Student: The target is ribosome-binding factor A from Rhodobacterales: MHDGHEISEVIRRVVAEQLDPARIVDVTVSDDVDHDDEPILRVEVIFEVEGDRLDPKKVMGLVRHLREPLQALHEKRFPMISFLTLDEFSGAAA

The starting antibody Fv, with heavy (HC) and light (LC) chains each numbered sequentially, is: VH: QVQLQQSGPELVRPGVSVKISCKGSGYTFTNVKIHWVKQSHAESLEWIGVINTKNGNTNYNQKFKDKATMTVDISSSTAYLELARLTSEDSAIYYCARTRKNRRYFDYWGQGTLVTVSS VL: DIVMTQTPKFLLVSAGDKVTITCKASQSVSRLVTWYQQKPGQSPKLLIYYASRRHAGVPDRFTGSGYGTDFTFTISTVQAEDLAVYFCQQSLYAPFTFGGGTKVEIK

Computed backbone of the complex, before any changes:
């Protein structure tokens, strides 16, 4: 079984590859459940991009691109992904 | 090129107030936030707070909220730090520094303003 | 407040030596750590931001790494002009806080 650091690193790599040219500041991964109490990975992607907009086609395809790398780590939980700027994540300093 | 130019050194007696200026040039002033940093000695940097140059919103380090007041004047592209009722503990070099919108690193710093409080 | 514990406080090295400086955060700051250089009589200057990203114009000998609480800054082959105090800073959560600095002197 792989630890959470390996899972986070794989997710971070795939997200950076798929969302180029957006800069990925960080990806955080935590344990959670969905509304049916099924285990999920809660994934928060913190990004920087001019215009504050991600390409929606790249975003929509992201879970598909995560399937094989997560399966290689024997991770079966669905990645539930949210996208945030730094200010959305930790609050605007001003 | 980008420059933050601060006002000159201040030598003052305890109990007075001082207002330091930080004039920006070489960039659009309303596209940044201005931070103020106190350096009491060579190995002591303290974040005083940040002001949003577009709307004037501030966030102060609680340690300085009763000491420092940050303001901006958009028309002159200048940020100000006012320090109230100075004591010898306020003697330091004060820097302004900027962050670009949605960034969390200080890419340019002013040259510093020495404030000396003497009795 | 997040405490940034920076070590060592002082290094005396020879030109060409490798310099390693560490910062430990009292709680996770993700990768939101920045390294500044302050040469004598000057204001701080940005070197590395977001733990490992080199600012434009900064020589390749300056590198950074880390995530969470443990961060490392390295000068691979120190040069005479690298005499300075180096500071780490976290900027994930206000108040933003600095390490206590590392003075690097060259023999």
């Amino acid at each position: 079984m792989h630890d959470g650091h390996e899972i986070s690193e794989v997710i971070r790599r795939v997200v950076a590859e798929q969302l180029d040219p957006a800069r990925i500041v960080d990806v955080t991964v935590s344990d959670d459940v969905d509304h049916d109490d099924e285990p999920i990975l809660r994934v928060e992607v913190i990004f920087e991009v001019e215009g504050d907009r991600l390409d929606p086609k790249k975003v929509m395809g992201l879970v598909r691109h995560l399937r094989e790398p997560l399966q290689a780590l024997h991770e079966k939980r669905f990645p539930m992904i949210s996208f945030l700027t730094l200010d959305e994540f930790s609050g605007a300093a001003a | 090129q980008v420059q933050l130019q601060q006002s000159g050194p201040e030598l003052v007696r305890p109990g007075v107030s001082v207002k330091i200026s930080c004039k920006g040039s070489g960039y659009t002033f309303t596209n940044v936030k201005i931070h103020w940093v106190k350096q009491s000695h060579a190995e002591s940097l303290e974040w005083i707070g940040v002001i949003n140059t577009k709307n004037g919103n501030t966030n102060y380090n609680q340690k300085f909220k009763d000491k420092a007041t940050m303001t901006v004047d958009i028309s002159s592209s200048t940020a100000y730090l006012e320090l109230a009722r100075l004591t010898s503990e306020d003697s330091a070099i004060y820097y302004c520094a900027r962050t670009r919108k949605n960034r969390r690193y200080f890419d340019y710093w002013g040259q510093g303003t020495l404030v000396t409080v003497s009795s | 407040d997040i405490v940034m514990t920076q070590t060592p406080k002082f290094l005396l090295v020879s030109a060409g030596d490798k310099v390693t400086i560490t910062c430990k955060a009292s709680q996770s700051v993700s990768r939101l750590v920045t390294w500044y250089q302050q040469k004598p009589g000057q204001s701080p200057k940005l070197l590395i931001y977001y733990a490992s990203r080199r600012h434009a114009g900064v020589p390749d000998r300056f590198t950074g790494s880390g995530y969470g609480t443990d961060f490392t800054f390295t000068i691979s082959t120190v040069q005479a002009e690298d005499l300075a105090v180096y500071f780490c800073q976290q900027s994930l959560y206000a108040p933003f806080t600095f390490g206590g600095g590392t003075k690097v002197e060259i023999k």

Where is the site?

Tutor: It spans the target's strand residues Arg23 to Asp26 and Glu48, a loop carrying Glu50 and Asp52, the Leu86 to Ser90 helix, and the tail ending at Ala94. All structures and binding effects here come from prediction, not laboratory measurement. Each design is compared with the parent sequence, the best so far, and only improvements are carried forward.

Student: What happens with HC p.Asn102Phe, LC p.Tyr49Phe and LC p.Leu92Met?

Tutor: Predicted affinity falls sharply, and no reliable pose emerges. The phenylalanines cannot make the hydrogen bonds that HC Asn102 makes to target Asp52 and LC Tyr49 to target Arg23, but no swap can be blamed individually.

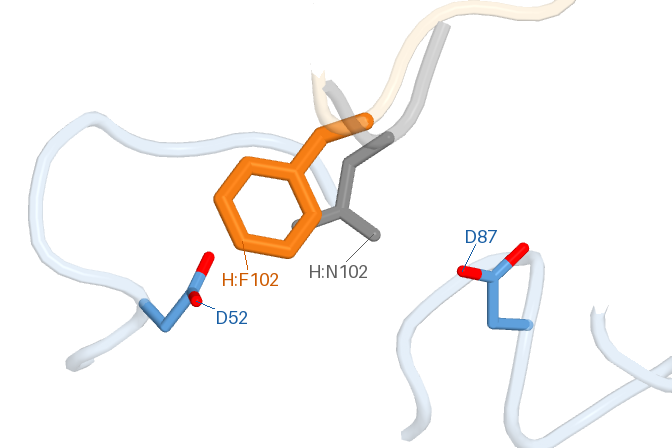
HC p.Asn102Phe overlaid on the parent pose near target Asp52 and Asp87, with the old side chain gray, the new orange and target residues blue. Each close-up shows one of several predicted models, with close polar atoms joined by dashes; the text goes by what most predictions agree on, which may be fewer bonds.

Student: And LC p.Tyr93Glu?

Tutor: It is predicted to bind much more weakly, with no dependable placement. This CDR-L3 tyrosine rests against target Ser90; glutamate removes the ring and brings negative charge to an acidic site, and either could matter.

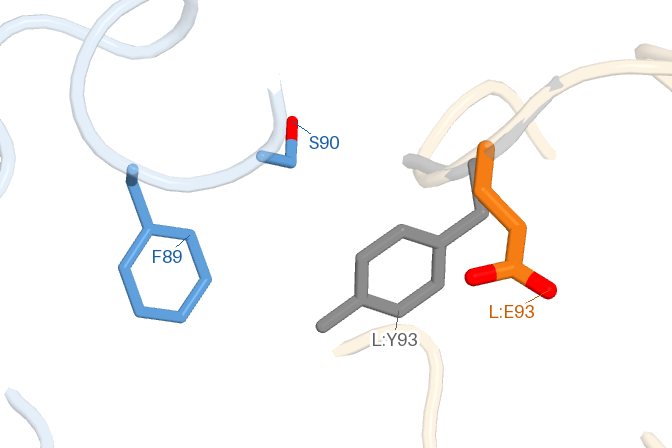
LC p.Tyr93Glu overlaid on the parent pose beside target Phe89 and Ser90.

Student: What about HC p.Asn102Asp, LC p.Arg31Gly and LC p.Leu92Asn?

Tutor: Expect a far weaker binder, its pose uncertain. Aspartate might repel target Asp52, glycine gives up a salt bridge to target Asp26, and asparagine replaces a hydrophobic contact with target Phe89.

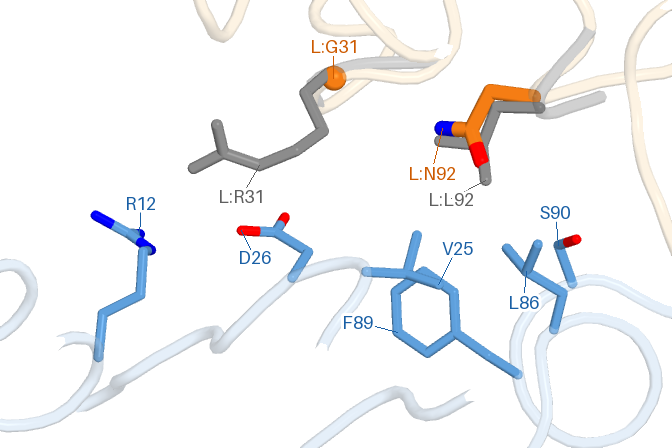
LC p.Leu92Asn and p.Arg31Gly overlaid on the parent pose near target Val25, Asp26, Phe89 and Ser90.

Student: And LC p.Leu92Asn alone?

Tutor: Predicted affinity drops steeply from this swap by itself, again without a trustworthy pose. The leucine lies against target Phe89 and Ser90, and a polar amide probably suits that aromatic neighbor poorly.

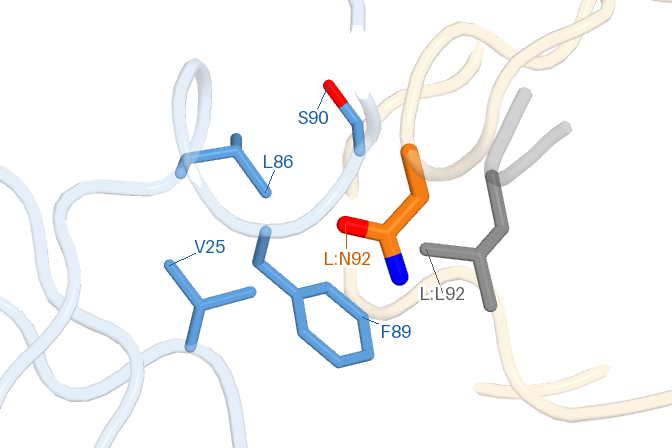
LC p.Leu92Asn near target Leu86, Phe89 and Ser90.

Student: What does HC p.Arg104Glu do?

Tutor: The design is predicted to bind far more weakly and cannot be placed reliably. This CDR-H3 arginine forms a salt bridge with target Asp87, leans on Leu86, and hydrogen-bonds to Ser90 and the Gly91 backbone. Reversing its charge likely turns attraction into repulsion.

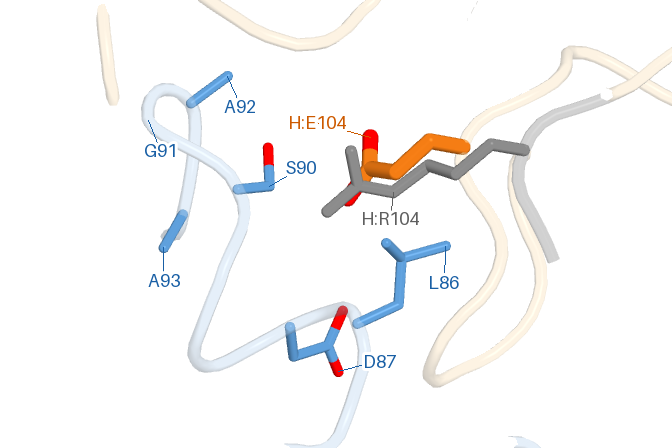
HC p.Arg104Glu near target Leu86, Asp87, Ser90 and Gly91.

Student: How about LC p.Arg31Val?

Tutor: Predicted affinity rises, making this the parent sequence. The CDR-L1 arginine pairs with target Asp26 and hydrogen-bonds to the Val25 backbone, but sits near the target's positive Arg12. Valine simply packs against Val25. Nonpolar contact and relief from repulsion apparently outweigh the lost bonds.

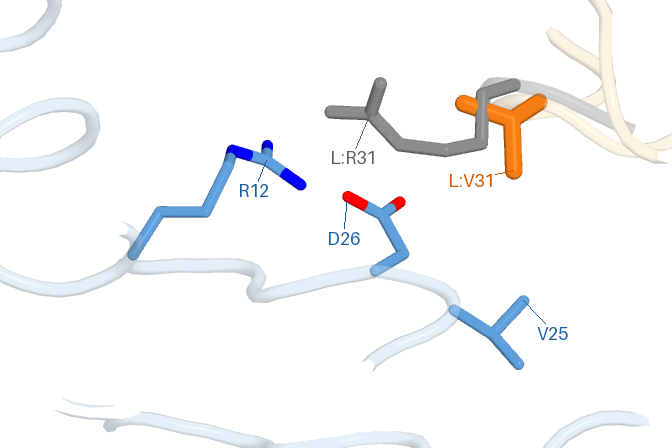
LC p.Arg31Val near target Arg12, Val25 and Asp26.

Student: And HC p.Thr53Pro?

Tutor: Predicted affinity is essentially unchanged, so the parent sequence stays. Neither residue at this CDR-H2 position consistently touches the target, though nearby HC Asn57 gains contact with target Ala94.

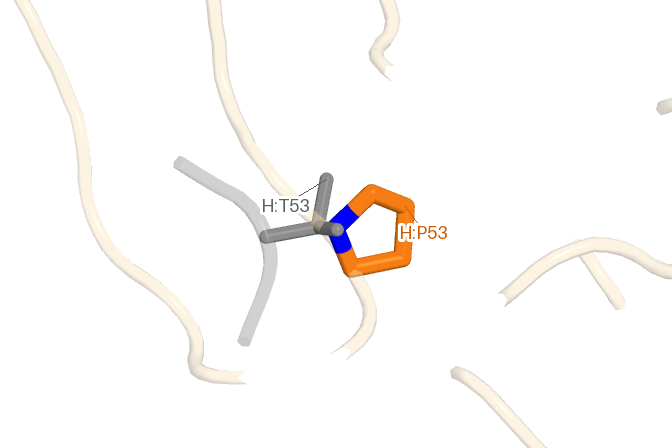
HC p.Thr53Pro, with no target residue close enough to draw.

Student: What about HC p.Val50Pro, HC p.Arg103Tyr and LC p.Tyr50Leu?

Tutor: That is expected to be a much weaker binder. HC Tyr103 still touches target Glu48 but lacks arginine's salt bridges to Glu48 and Asp52. LC Leu50 contacts target Arg23, abandoning Val25, Leu86 and a hydrogen bond to Glu48. HC Pro50 loses target Ala93. Any of these losses could contribute.

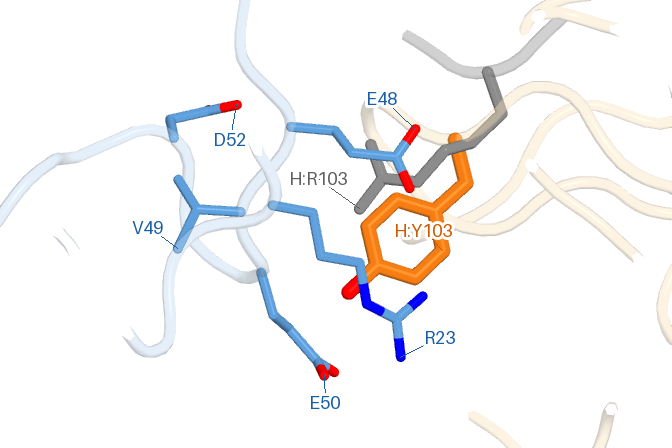
HC p.Arg103Tyr near target Glu48, Glu50 and Asp52.

Student: And HC p.Asn52Tyr, p.Arg103Lys and p.Arg104Ala?

Tutor: Predicted affinity falls a long way, and the pose shifts. HC Tyr52 leaves target Ala94 for Asp87 and Ala92. HC Lys103 keeps the salt bridge to target Glu48 but not Asp52, while HC Ala104 only grazes target Leu86. Losing arginine's grip on the helix is a plausible cause, though not isolated here.

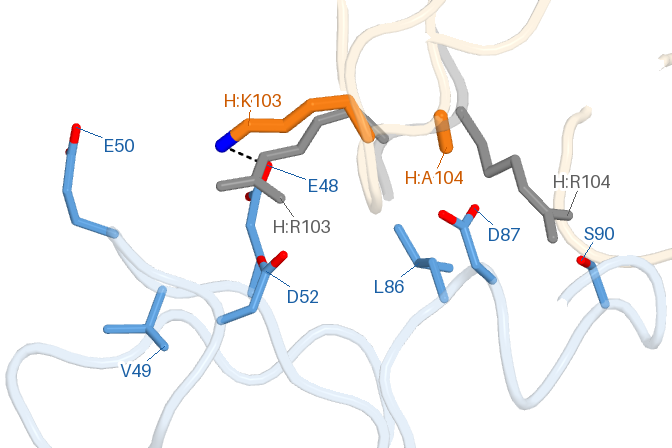
HC p.Arg103Lys and p.Arg104Ala near target Glu48, Asp52, Leu86 and Asp87.

Student: Does LC p.Val29Ile matter?

Tutor: Predicted binding is about the same, and the swap is not kept. Neither side chain makes lasting contact with the target.

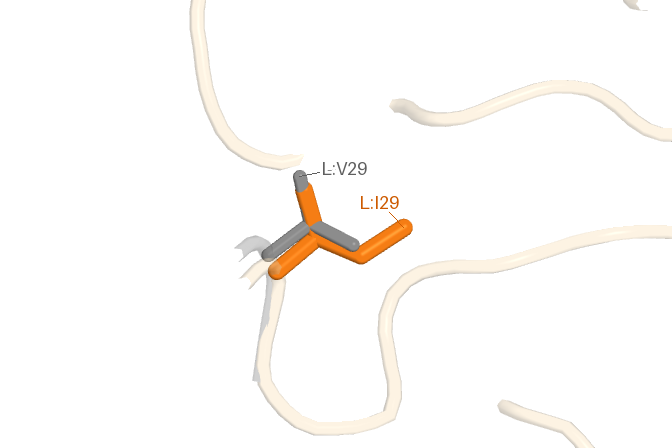
LC p.Val29Ile, with no target residue within drawing range.

Student: What about HC p.Val50Phe, p.Asn57Pro and p.Arg100Asn?

Tutor: This design is predicted to bind more weakly. The bulkier HC Phe50 contacts target Ala94 instead of Ala93, and HC Pro57, like the asparagine, only brushes Ala94. HC Asn100 forfeits a salt bridge to target Glu50. Either the rearranged tail contacts or the lost charge might be responsible.

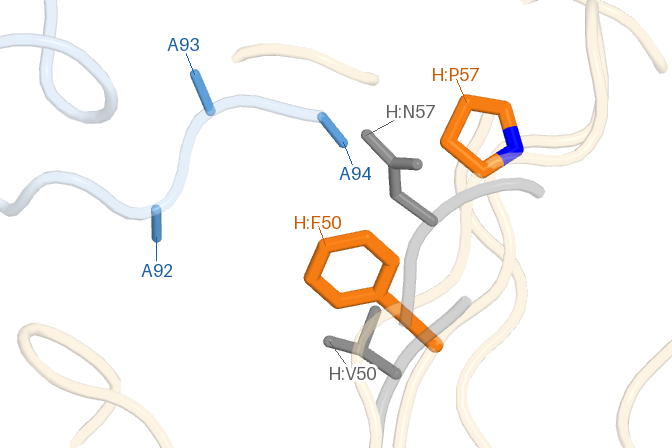
HC p.Val50Phe and p.Asn57Pro near target Ala92, Ala93 and Ala94.

Student: And HC p.Lys33Tyr, HC p.Tyr105Arg and LC p.Ser30Val?

Tutor: The design is predicted to bind more tightly and becomes the parent sequence. HC Tyr33, in CDR-H1, trades lysine's bonds to target Asp87 and Ala94 for packing on Ala93 and Ala94. HC Arg105 reaches target Glu48 with a salt bridge, despite nearby Arg23, where tyrosine made no stable contact. LC Val30 exchanges a hydrogen bond to target Asp26 for packing against Asp26 and Phe89. The gain belongs to the combination.

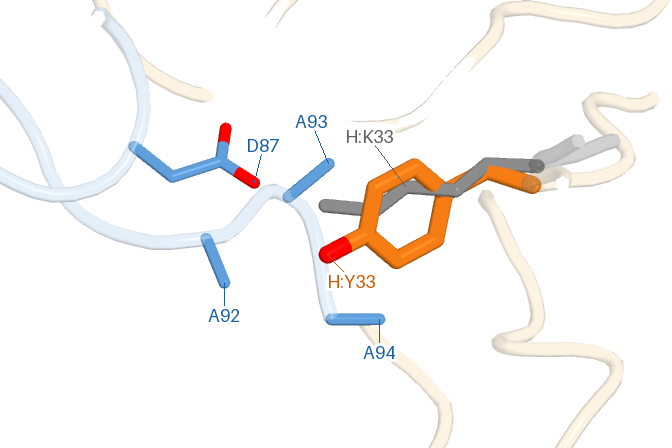
HC p.Lys33Tyr near target Asp87, Ala93 and Ala94.

Student: How does LC p.Leu92Gly fare?

Tutor: Predicted affinity falls. The backbone hydrogen bond to target Ser90 survives, but packing against Phe89 and Ser90 disappears, and HC Tyr33 and Asn52 lose target Ala94. The backbone bond evidently cannot stand in for the side chain.

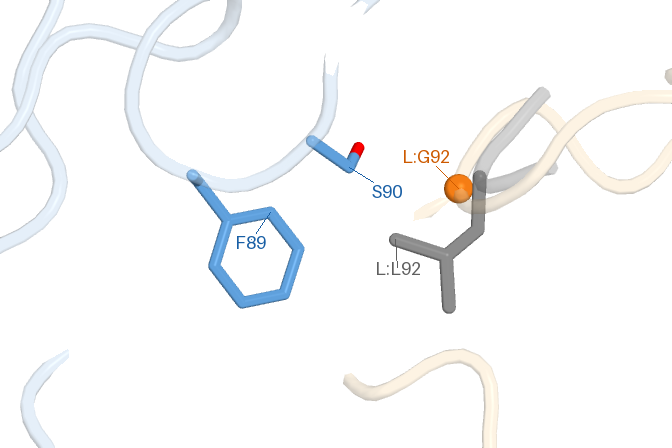
LC p.Leu92Gly beside target Phe89 and Ser90.

Student: And HC p.Asn102Ser?

Tutor: Expect a much weaker binder. In this parent sequence, the CDR-H3 asparagine nestles against target Asp52, Thr85 and Asp87, hydrogen-bonding with each. Serine hardly reaches the target, so it is probably too short.

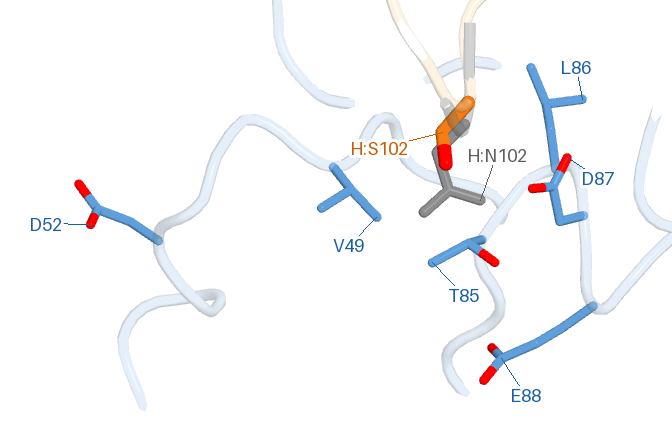
HC p.Asn102Ser near target Asp52, Thr85 and Asp87.

Student: What about HC p.Thr58Met, HC p.Asn102His and LC p.Arg53Trp?

Tutor: Predicted affinity holds roughly level, so the parent sequence remains. HC position 58 only skims target Ala94 either way. HC His102 retains asparagine's packing and its bond to target Thr85, though not that to Asp52. LC Trp53 lies across target Arg23 to Val25, removing a like-charge pairing but also a hydrogen bond to the Ile24 backbone. Gains and losses may cancel.

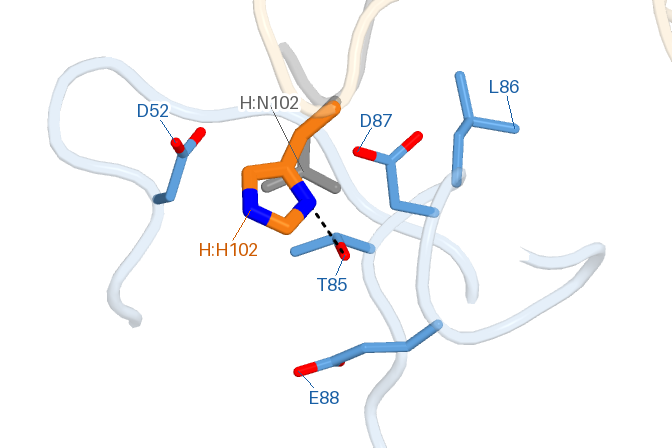
HC p.Asn102His near target Asp52, Thr85 and Asp87.

Student: And LC p.Leu92Arg?

Tutor: It is predicted to bind far more weakly. Arginine keeps none of leucine's contacts with target Phe89 and Ser90, and several HC contacts with the tail vanish. As with asparagine, a polar side chain seems ill suited here.

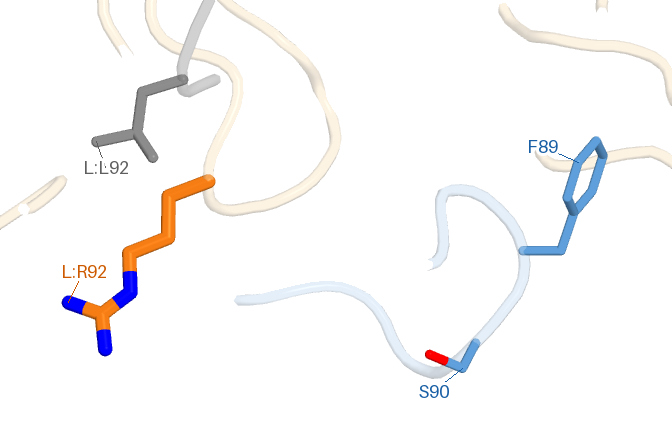
LC p.Leu92Arg beside target Phe89 and Ser90.

Student: Which design is best overall?

Tutor: The one carrying LC p.Arg31Val, LC p.Ser30Val, HC p.Lys33Tyr and HC p.Tyr105Arg, predicted to bind much more tightly than the start: VH: QVQLQQSGPELVRPGVSVKISCKGSGYTFTNVYIHWVKQSHAESLEWIGVINTKNGNTNYNQKFKDKATMTVDISSSTAYLELARLTSEDSAIYYCARTRKNRRRFDYWGQGTLVTVSS VL: DIVMTQTPKFLLVSAGDKVTITCKASQSVVVLVTWYQQKPGQSPKLLIYYASRRHAGVPDRFTGSGYGTDFTFTISTVQAEDLAVYFCQQSLYAPFTFGGGTKVEIK

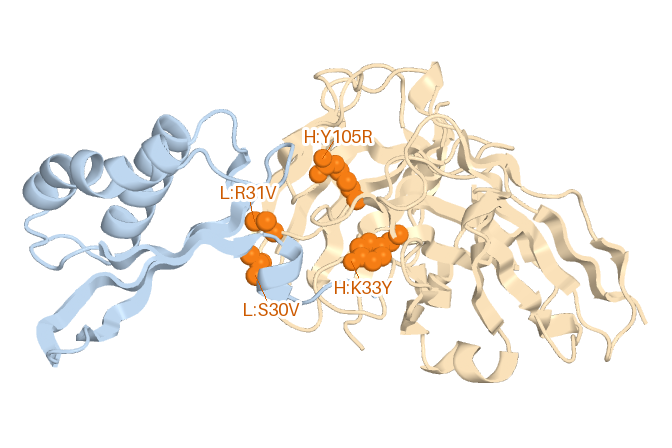
The final complex, target pale blue and binder pale orange, with side chains that differ from the start as orange spheres.

Student: So what does this target want?

Tutor: The predictions favor a positive CDR-H3 facing target Glu48, Glu50, Asp52 and Asp87, with arginine at HC 104 and, less certainly, at 100, 103 and 105. HC 102 appears to need a polar side chain with reach: asparagine, or perhaps histidine.

Elsewhere they favor packing: LC Leu92 and Tyr93 on the target's helix, LC Val31 on target Val25, and, with support only from combined swaps, LC Val30 by target Phe89, LC Tyr50 by target Glu48 and HC Tyr33 on the alanine tail. They argue against glutamate at HC 104 or LC 93, serine at HC 102, arginine at LC 31, and glycine or polar residues at LC 92.